A tryptophan, with its broad aromatic ring, marks one end of the binding site on this acetylxylan esterase from Actinomycetes. From there the site runs across a largely helical surface rich in hydrophobic side chains.

Target sequence: MGHHALDRAADGERHRLRVELMQHARPLAVGEQPGQHAPAPHRGRGGSQGGGLALAVAGLRDDLRAAVADVPFLCHFRRASQITDSGPYAEIARWLSGHRFSVETAMETLSYVDGVNFAARATCPAWFSVGLMDKICPSSTVFAAYHRYAGSAEIEVFPYNGHEGGAEYDLPRKIAALGGALRG

The starting design is a helical minibinder of 68 residues: MSYEEKLKKVEKKLKKNPELEKVFKKFFDKFKENEKKDPDFKELFQILFNSYVYPIFEVLLEFLNERR

Predicted complex (target, then binder):
């Protein structure tokens, strides 16, 4: 239903910029990545792992006009691994439970690629979304990235949704917000 | 691609990309230090690298190579 809204609704320049962001924010949308557990397709919207990768790109480039981080994965690995009981963050926790002396080494290592640390370096406007019932990317880890974001940022909170976030229902809101940012 | 092939690609690309080196050099230096101490660190690192670090590296390499 909503998978072509970006391709058809945007004018030339806004459409091209948005497509570039979503393409780079979805390098793992193909294959076995956390975004495949979302209830809706992640077509160029930067969801889950793509959301975390959007933060990484935003933290390392200074020429983006906007970043969209939907229910971003890869944020606050220490917190996430302590409070999830399923999914990919829990895989880290399960390994560490048998290797307790490796905890600080693992967390120091992951800090170099943590979305919270990329957010702290990012300057372009960003739009976050978070599901308060998300068991894959807990809301506190998403808020950690949002609160550390150095540029201007907004966050859409879905109190009764999990990892699906706003899914296709959130797309019109993001298109409107991004269009405003590009005009402003 | 195997873990070893991915690691060799990363090392090669870091030598040619100072911006990527700034991000990843400390990460890989720490890995090599800890790998010498304990083979279990290598097992953990391979899991983290394959699932999280390498995908980030690939995206960043693509974006940095396309910078104008």
């Amino acid at each position: 239903m909503g998978h072509h809204a970006l391709d058809r609704a945007a004018d030339g320049e806004r459409h091209r910029l948005r497509v570039e962001l979503m393409q780079h924010a979805r390098p793992l949308a193909v294959g076995e990545q956390p975004g495949q557990h979302a209830p809706a397709p992640h077509r160029g919207r930067g969801g889950s792992q793509g959301g975390g990768l959007a933060l990484a790109v935003a933290g390392l480039r200074d020429d983006l006009r906007a970043a969209v981080a939907d229910v971003p994965f890869l944020c606050h690995f220490r917190r996430a691994s302590q409070i999830t009981d399923s999914g990919p963050y829990a895989e880290i926790a399960r390994w560490l439970s048998g290797h307790r002396f490796s905890v600080e080494t693992a967390m120091e290592t992951l800090s170099y690629v943590d979305g919270v640390n990329f957010a702290a370096r990012a300057t372009c406007p960003a739009w976050f979304s978070v599901g308060l019932m998300d068991k894959i990317c807990p809301s506190s880890t998403v808020f950690a990235a949002y609160h550390r974001y150095a540029g201007s940022a907004e966050i859409e909170v879905f109190p009764y949704n999990g990892h699906e976030g706003g899914a296709e229902y959130d797309l019109p809101r993001k298109i409107a917000a991004l269009g405003g940012a590009l005009r402003g | 691609m195997s873990y070893e092939e991915k690691l060799k690609k990363v090392e090669k690309k870091l030598k040619k990309n100072p911006e990527l080196e700034k991000v990843f050099k400390k990460f890989f230096d720490k890995f090599k230090e800890n790998e010498k101490k304990d083979p279990d660190f290598k097992e953990l690192f391979q899991i983290l690298f394959n699932s999280y670090v390498y995908p980030i590296f690939e995206v960043l390499l693509e974006f940095l190579n396309e910078r104008r």

All structures and outcomes described here are computed predictions, plausible but untested by measurement.

Initially, the binder's helix 2 lies against target T105, E108, T109 and Y112, while helix 3 stretches from target W95 and H99, past F73 and L74, to V57 and R61. Each variant is made from the best design so far, called the parent, and compared with it. Edits always name binder residues.

What happens when F45N+N50L makes one position on helix 3 polar and another hydrophobic?

Result: The pair is expected to enhance affinity, and this variant becomes the parent. Neither position has a lasting contact with the target before or after. The binder shifts, however, bringing its F41 onto target W95 and its I56 onto target A56, while its N34 and L44 leave target T105 and A106, respectively. The benefit seems indirect and cannot be assigned to either edit here.

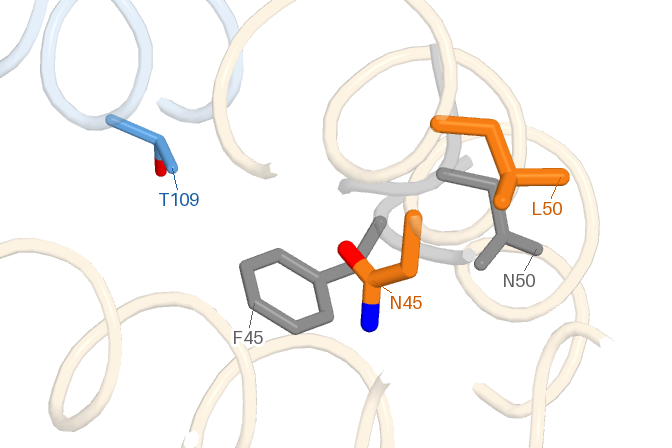
F45N+N50L near target T109, with old side chains in gray, new ones in orange and the target's residues in blue. Dashes in these pictures mark polar contacts in a single prediction; a bond that most other predictions lack is treated as absent in the text.

How does D40E fare, lengthening an acidic side chain near the start of helix 3?

Result: It is expected to reduce affinity, so the parent stays. Binder D40 rests against target H99 and makes a backbone hydrogen bond to target W95. Glutamate stays against H99 and hydrogen-bonds to it, but the binder moves and the bond to W95 disappears. The extra length may suit the histidine at the expense of backbone placement.

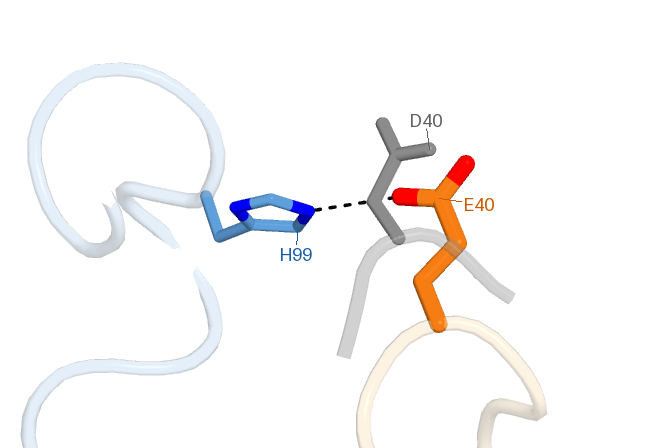
D40E beside target H99.

What about N34Y+Y52I, which adds a ring to helix 2 and removes one from helix 3?

Result: Reduced affinity is expected, and neither edit is kept. Binder Y34 trades asparagine's hydrogen bond to target T109 for one to E108, and leans on T105. Binder I52 still meets target F73, L74 and F77, but loses tyrosine's contact with I92 and its hydrogen bond to the P88 backbone. Binder D40 and I56 also slip off target H99 and A56. Either edit could be responsible.

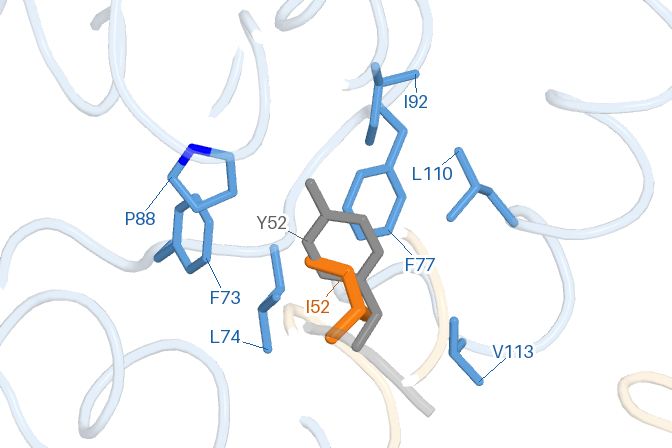
Y52I among target F73, L74, F77, P88, I92, L110 and V113.

Does L48I, which moves a side-chain branch closer to the backbone of helix 3, make a difference?

Result: This edit is expected to enhance affinity and is carried forward. Leucine touches target I92 and L110, whereas isoleucine keeps only L110. One turn away, binder L44 now reaches target I92 and A106. That neighboring hydrophobic fit may explain the gain, which comes even though binder Y52 loses its hydrogen bond to the target's P88 backbone.

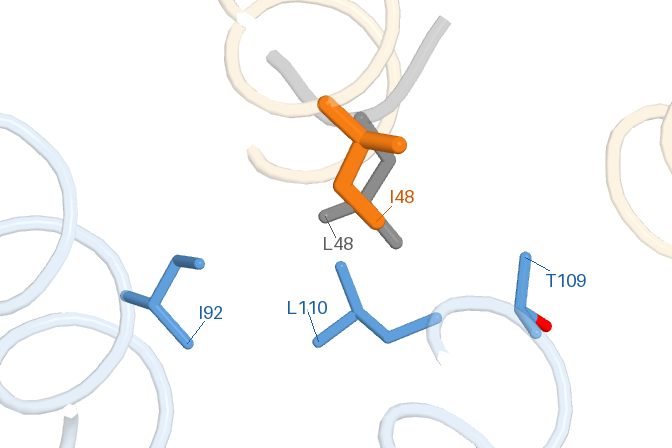
L48I with target I92, T109 and L110.

What follows from L44I+P55R, another leucine-to-isoleucine swap on helix 3, paired with arginine in place of proline?

Result: The combination is expected to reduce affinity and is set aside. Binder L44 spans target I92, W95 and A106, but isoleucine reaches only W95. Binder R55 lies against target L53, as proline does. In the shifted complex, binder I56 loses target A56 and F118, and binder D40 loses its backbone hydrogen bond to target W95. Poorer hydrophobic packing is a plausible cause, though each edit's share is unknown.

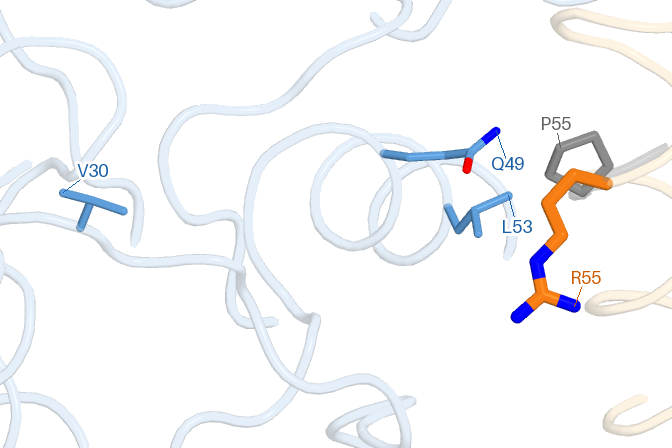
P55R near target V30, Q49 and L53.

How does the design respond to F27L+S51Y, which shrinks a side chain on helix 2 and enlarges one on helix 3?

Result: Enhanced affinity is expected, making this the new parent. Binder L27 keeps target Y112 but gives up T109, which binder F31 and I48 now cover. Binder Y51 lies against target E91, replacing serine's contact with P88 and backbone hydrogen bond to Q49. The binder resettles, its Y52 gaining target V113 while its L44, I56 and L60 each lose some packing. The overall fit presumably improves, but the edits cannot be credited separately.

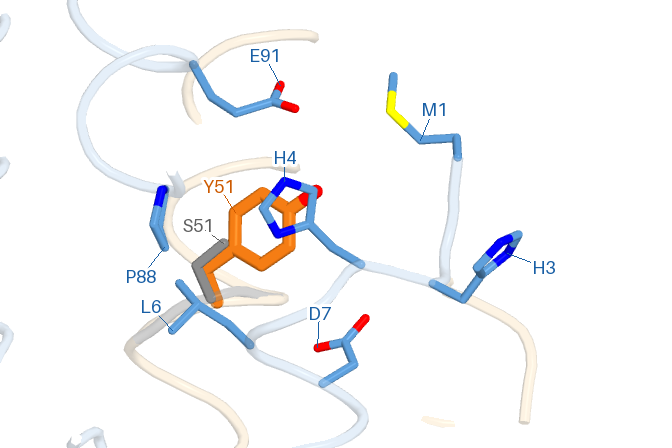
S51Y with target P88, E91 and N-terminal residues including L6 and D7.

What does L50Y do by putting an aromatic ring midway along helix 3?

Result: Predicted affinity is about the same, and the parent stands. Although the binder shifts, neither leucine nor tyrosine engages the target consistently, so the ring apparently has little to add.

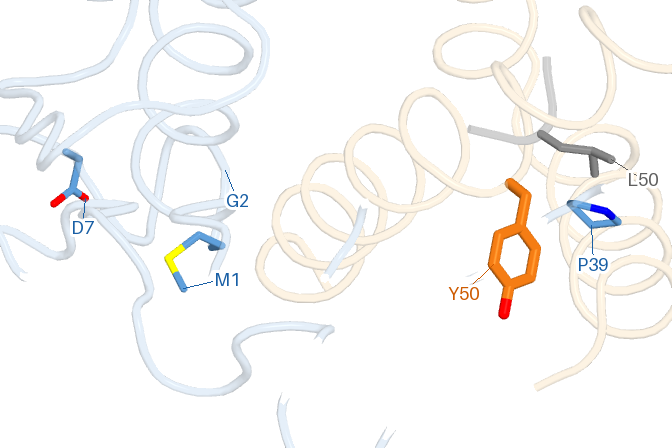
L50Y with target M1, G2, D7 and P39.

And what of L50N, which restores the original asparagine?

Result: Little change in affinity is expected, so leucine stays. Binder N50 finds no stable partner on the target, and a new hydrogen bond from binder Y51 to target E91 brings no evident advantage. This reversal suggests that the earlier gain from F45N+N50L owes more to F45N, although the surrounding sequence now differs.

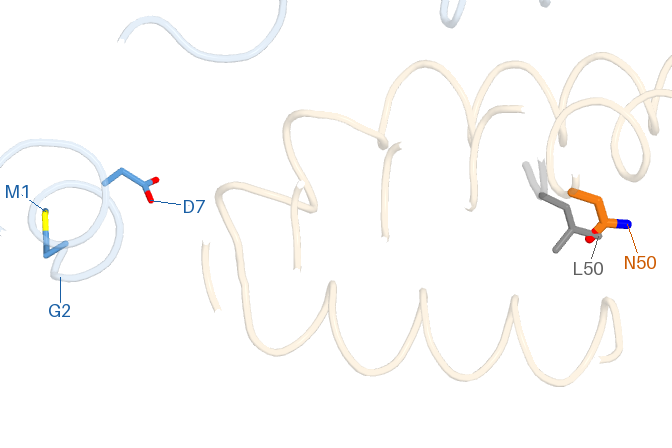
L50N with target M1, G2 and D7.

What happens with N34D+Y52A, which adds a negative charge to helix 2 and trims a tyrosine on helix 3 to a methyl group?

Result: Together they are expected to enhance affinity, and both enter the parent. Binder D34 preserves the hydrogen bond to target T109. Binder A52 keeps target L74 and V113 while giving up F73, F77, I92 and L110. As the binder moves, its Y51 takes over target F73, and its K30 exchanges a salt bridge with target E108 for hydrogen bonds to T109 and the T105 backbone.

Alanine may leave room for its neighbor to settle, or aspartate may redirect the lysine. Because the earlier Y52I comes with a different companion edit and parent, no simple size rule follows for position 52.

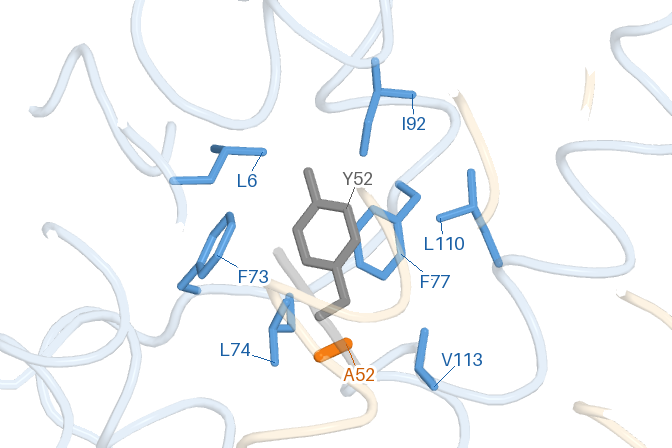
Y52A among target F73, L74, F77, I92, L110 and V113.

How does I47T+I48M fare, placing a small polar residue beside a long, flexible one on helix 3?

Result: This variant is expected to reduce affinity sharply and is dropped. Binder I47 only grazes target E91 and I92, and threonine grazes E91 alone. Binder M48 keeps target L110 and extends to F77 and I92, but leaves T109. Other packing forms as the binder shifts, yet its L44 loses target A106 and its K30 loses the bond to the target's T105 backbone. Methionine may unseat the helices, or threonine may weaken helix 3. The contacts alone do not explain so large a drop.

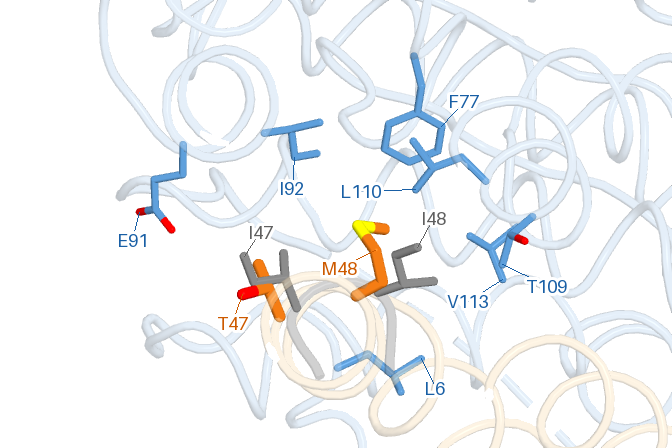
I47T+I48M with target F77, E91, I92, T109, L110 and V113.

What is the effect of E4A+F63W, removing a charge from helix 1 and enlarging a ring late in helix 3?

Result: Affinity is expected to hold roughly steady, and the parent is retained. Binder position 4 has no persistent target contact in either form. Binder W63 keeps phenylalanine's contacts with target R61 and L64 but loses V57, so the larger ring appears to offer no better fit.

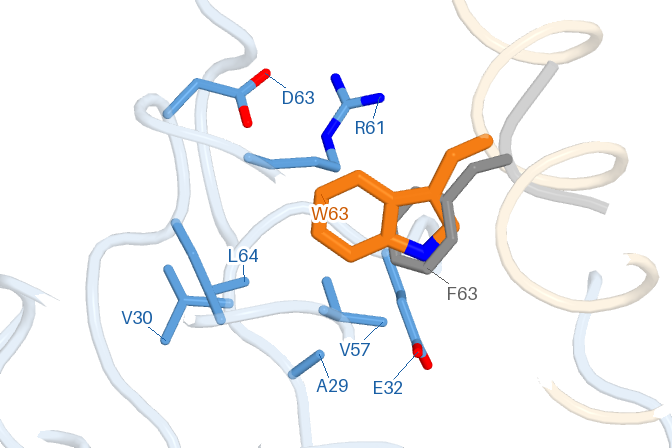
F63W near target V57, R61 and L64.

Does it matter if F31M replaces a ring on helix 2 with a flexible chain?

Result: No appreciable change in affinity is expected, and phenylalanine remains. Both side chains rest on target T109 despite a shift in the binder's position. This spot seems to accept nonpolar cover without requiring a ring.

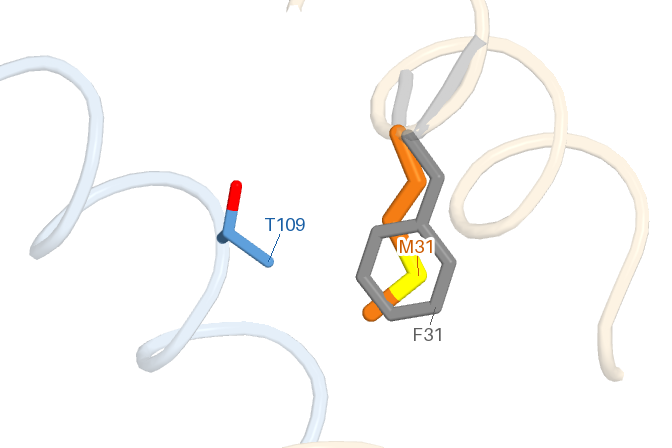
F31M beside target T109, with the old binder superimposed on the new pose.

What comes of N45Q+I47V, which lengthens an amide and shortens a hydrophobic side chain on helix 3?

Result: Expected affinity is essentially unchanged, so neither edit is adopted. Binder Q45 loses asparagine's faint touch on target T109, while binder V47 brushes target E91 and I92 much as isoleucine does. Binder K30 regains its salt bridge to target E108 and meets Y112, and binder F41 reaches target A106, but binder I48 leaves target T109. These changes may offset one another.

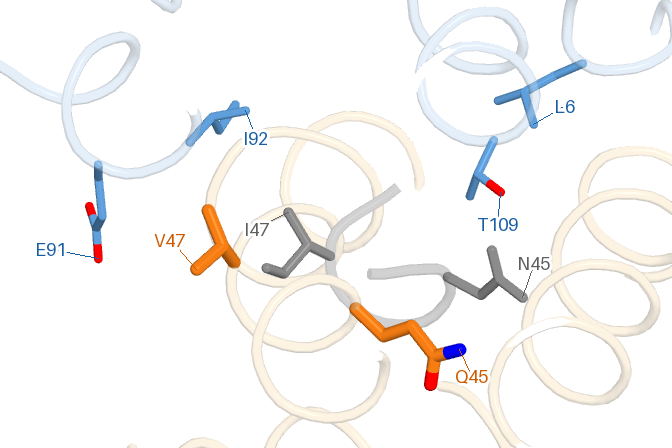
N45Q+I47V with target L6, E91, I92 and T109.

How about D40V, exchanging an acid for a compact hydrophobic residue early in helix 3?

Result: The edit is expected to leave affinity much as it is, and aspartate stays. Valine loses the hydrogen bond to target H99 but still lies against it, adds packing on target W95 and preserves the backbone hydrogen bond to W95. Set beside D40E, this suggests that the backbone bond matters more than the charge.

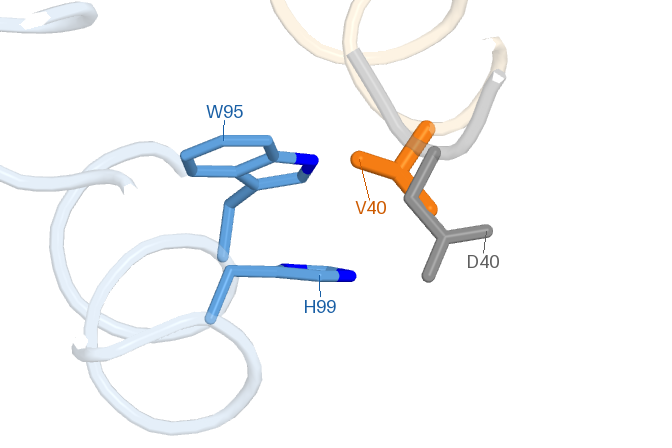
D40V beside target W95 and H99.

What happens when L50P+R67H puts proline in the middle of helix 3 and histidine at its end?

Result: These edits are expected to reduce affinity, leaving the parent in place. Neither original residue holds a target contact. Binder P50 merely skims target Q49, as binder H67 does target A29, G31 and Q33. The binder shifts, and its K30 loses the hydrogen bonds to target T105 and T109 while recovering the E108 salt bridge. Since position 50 tolerates leucine, tyrosine and asparagine, distortion of the helix by proline is a reasonable guess, though R67H cannot be excluded.

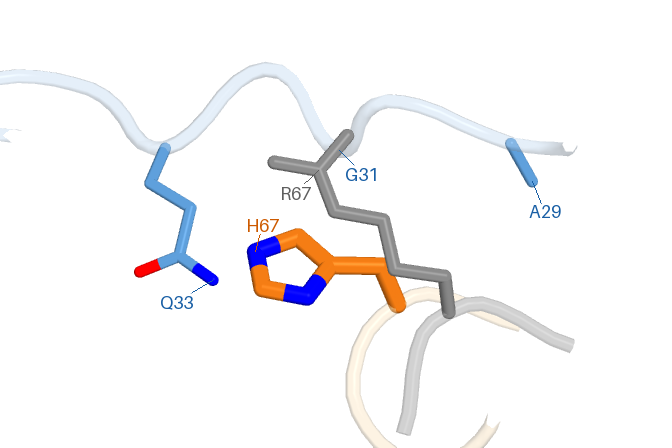
R67H near target A29, G31 and Q33, with the old binder superimposed on the new pose.

The best design overall carries F27L+N34D+F45N+L48I+N50L+S51Y+Y52A. These edits are expected to enhance affinity greatly over the start, and the interface is predicted with confidence.

Final sequence: MSYEEKLKKVEKKLKKNPELEKVFKKLFDKFKEDEKKDPDFKELNQIIFLYAVYPIFEVLLEFLNERR

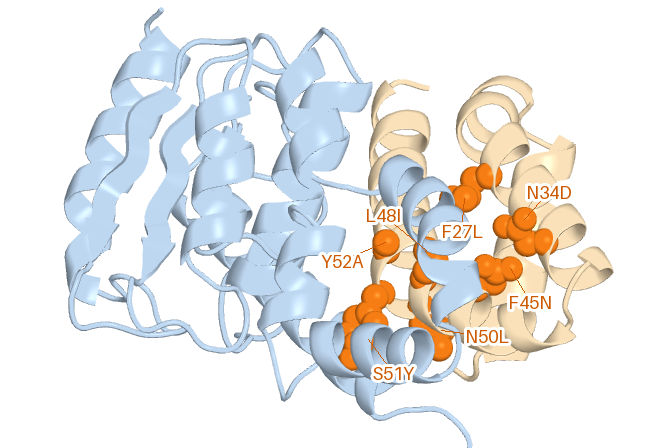
The final complex, with the target in pale blue, the binder in pale orange and side chains that differ from the start as orange spheres.

For this target, the predictions favor a long hydrophobic face on helix 3, supported by helix 2. Binder F41, E43 and L44 gather around target W95, and a compact residue at binder position 40, aspartate or valine, preserves the backbone hydrogen bond there. In the middle, isoleucine is favored over leucine at binder position 48, against target L110. Binder Y51 and A52, each introduced alongside another edit, set a ring against target F73, P88 and E91 and a small side chain against L74 and V113. Nonpolar binder P55, I56, V59, L60 and F63 complete that face.

On helix 2, the favored arrangement has binder K26 and L27 against target Y112, phenylalanine or methionine at position 31 covering target T109, and polar K30 and D34 hydrogen-bonding to that threonine. Binder position 45 accepts either amide, and position 50 is fairly permissive.

The predictions argue against glutamate at binder position 40 and against the pairs N34Y+Y52I, L44I+P55R, L50P+R67H and especially I47T+I48M. Throughout, they seem to favor side chains that let both helices settle onto the target over those that simply reach more of it.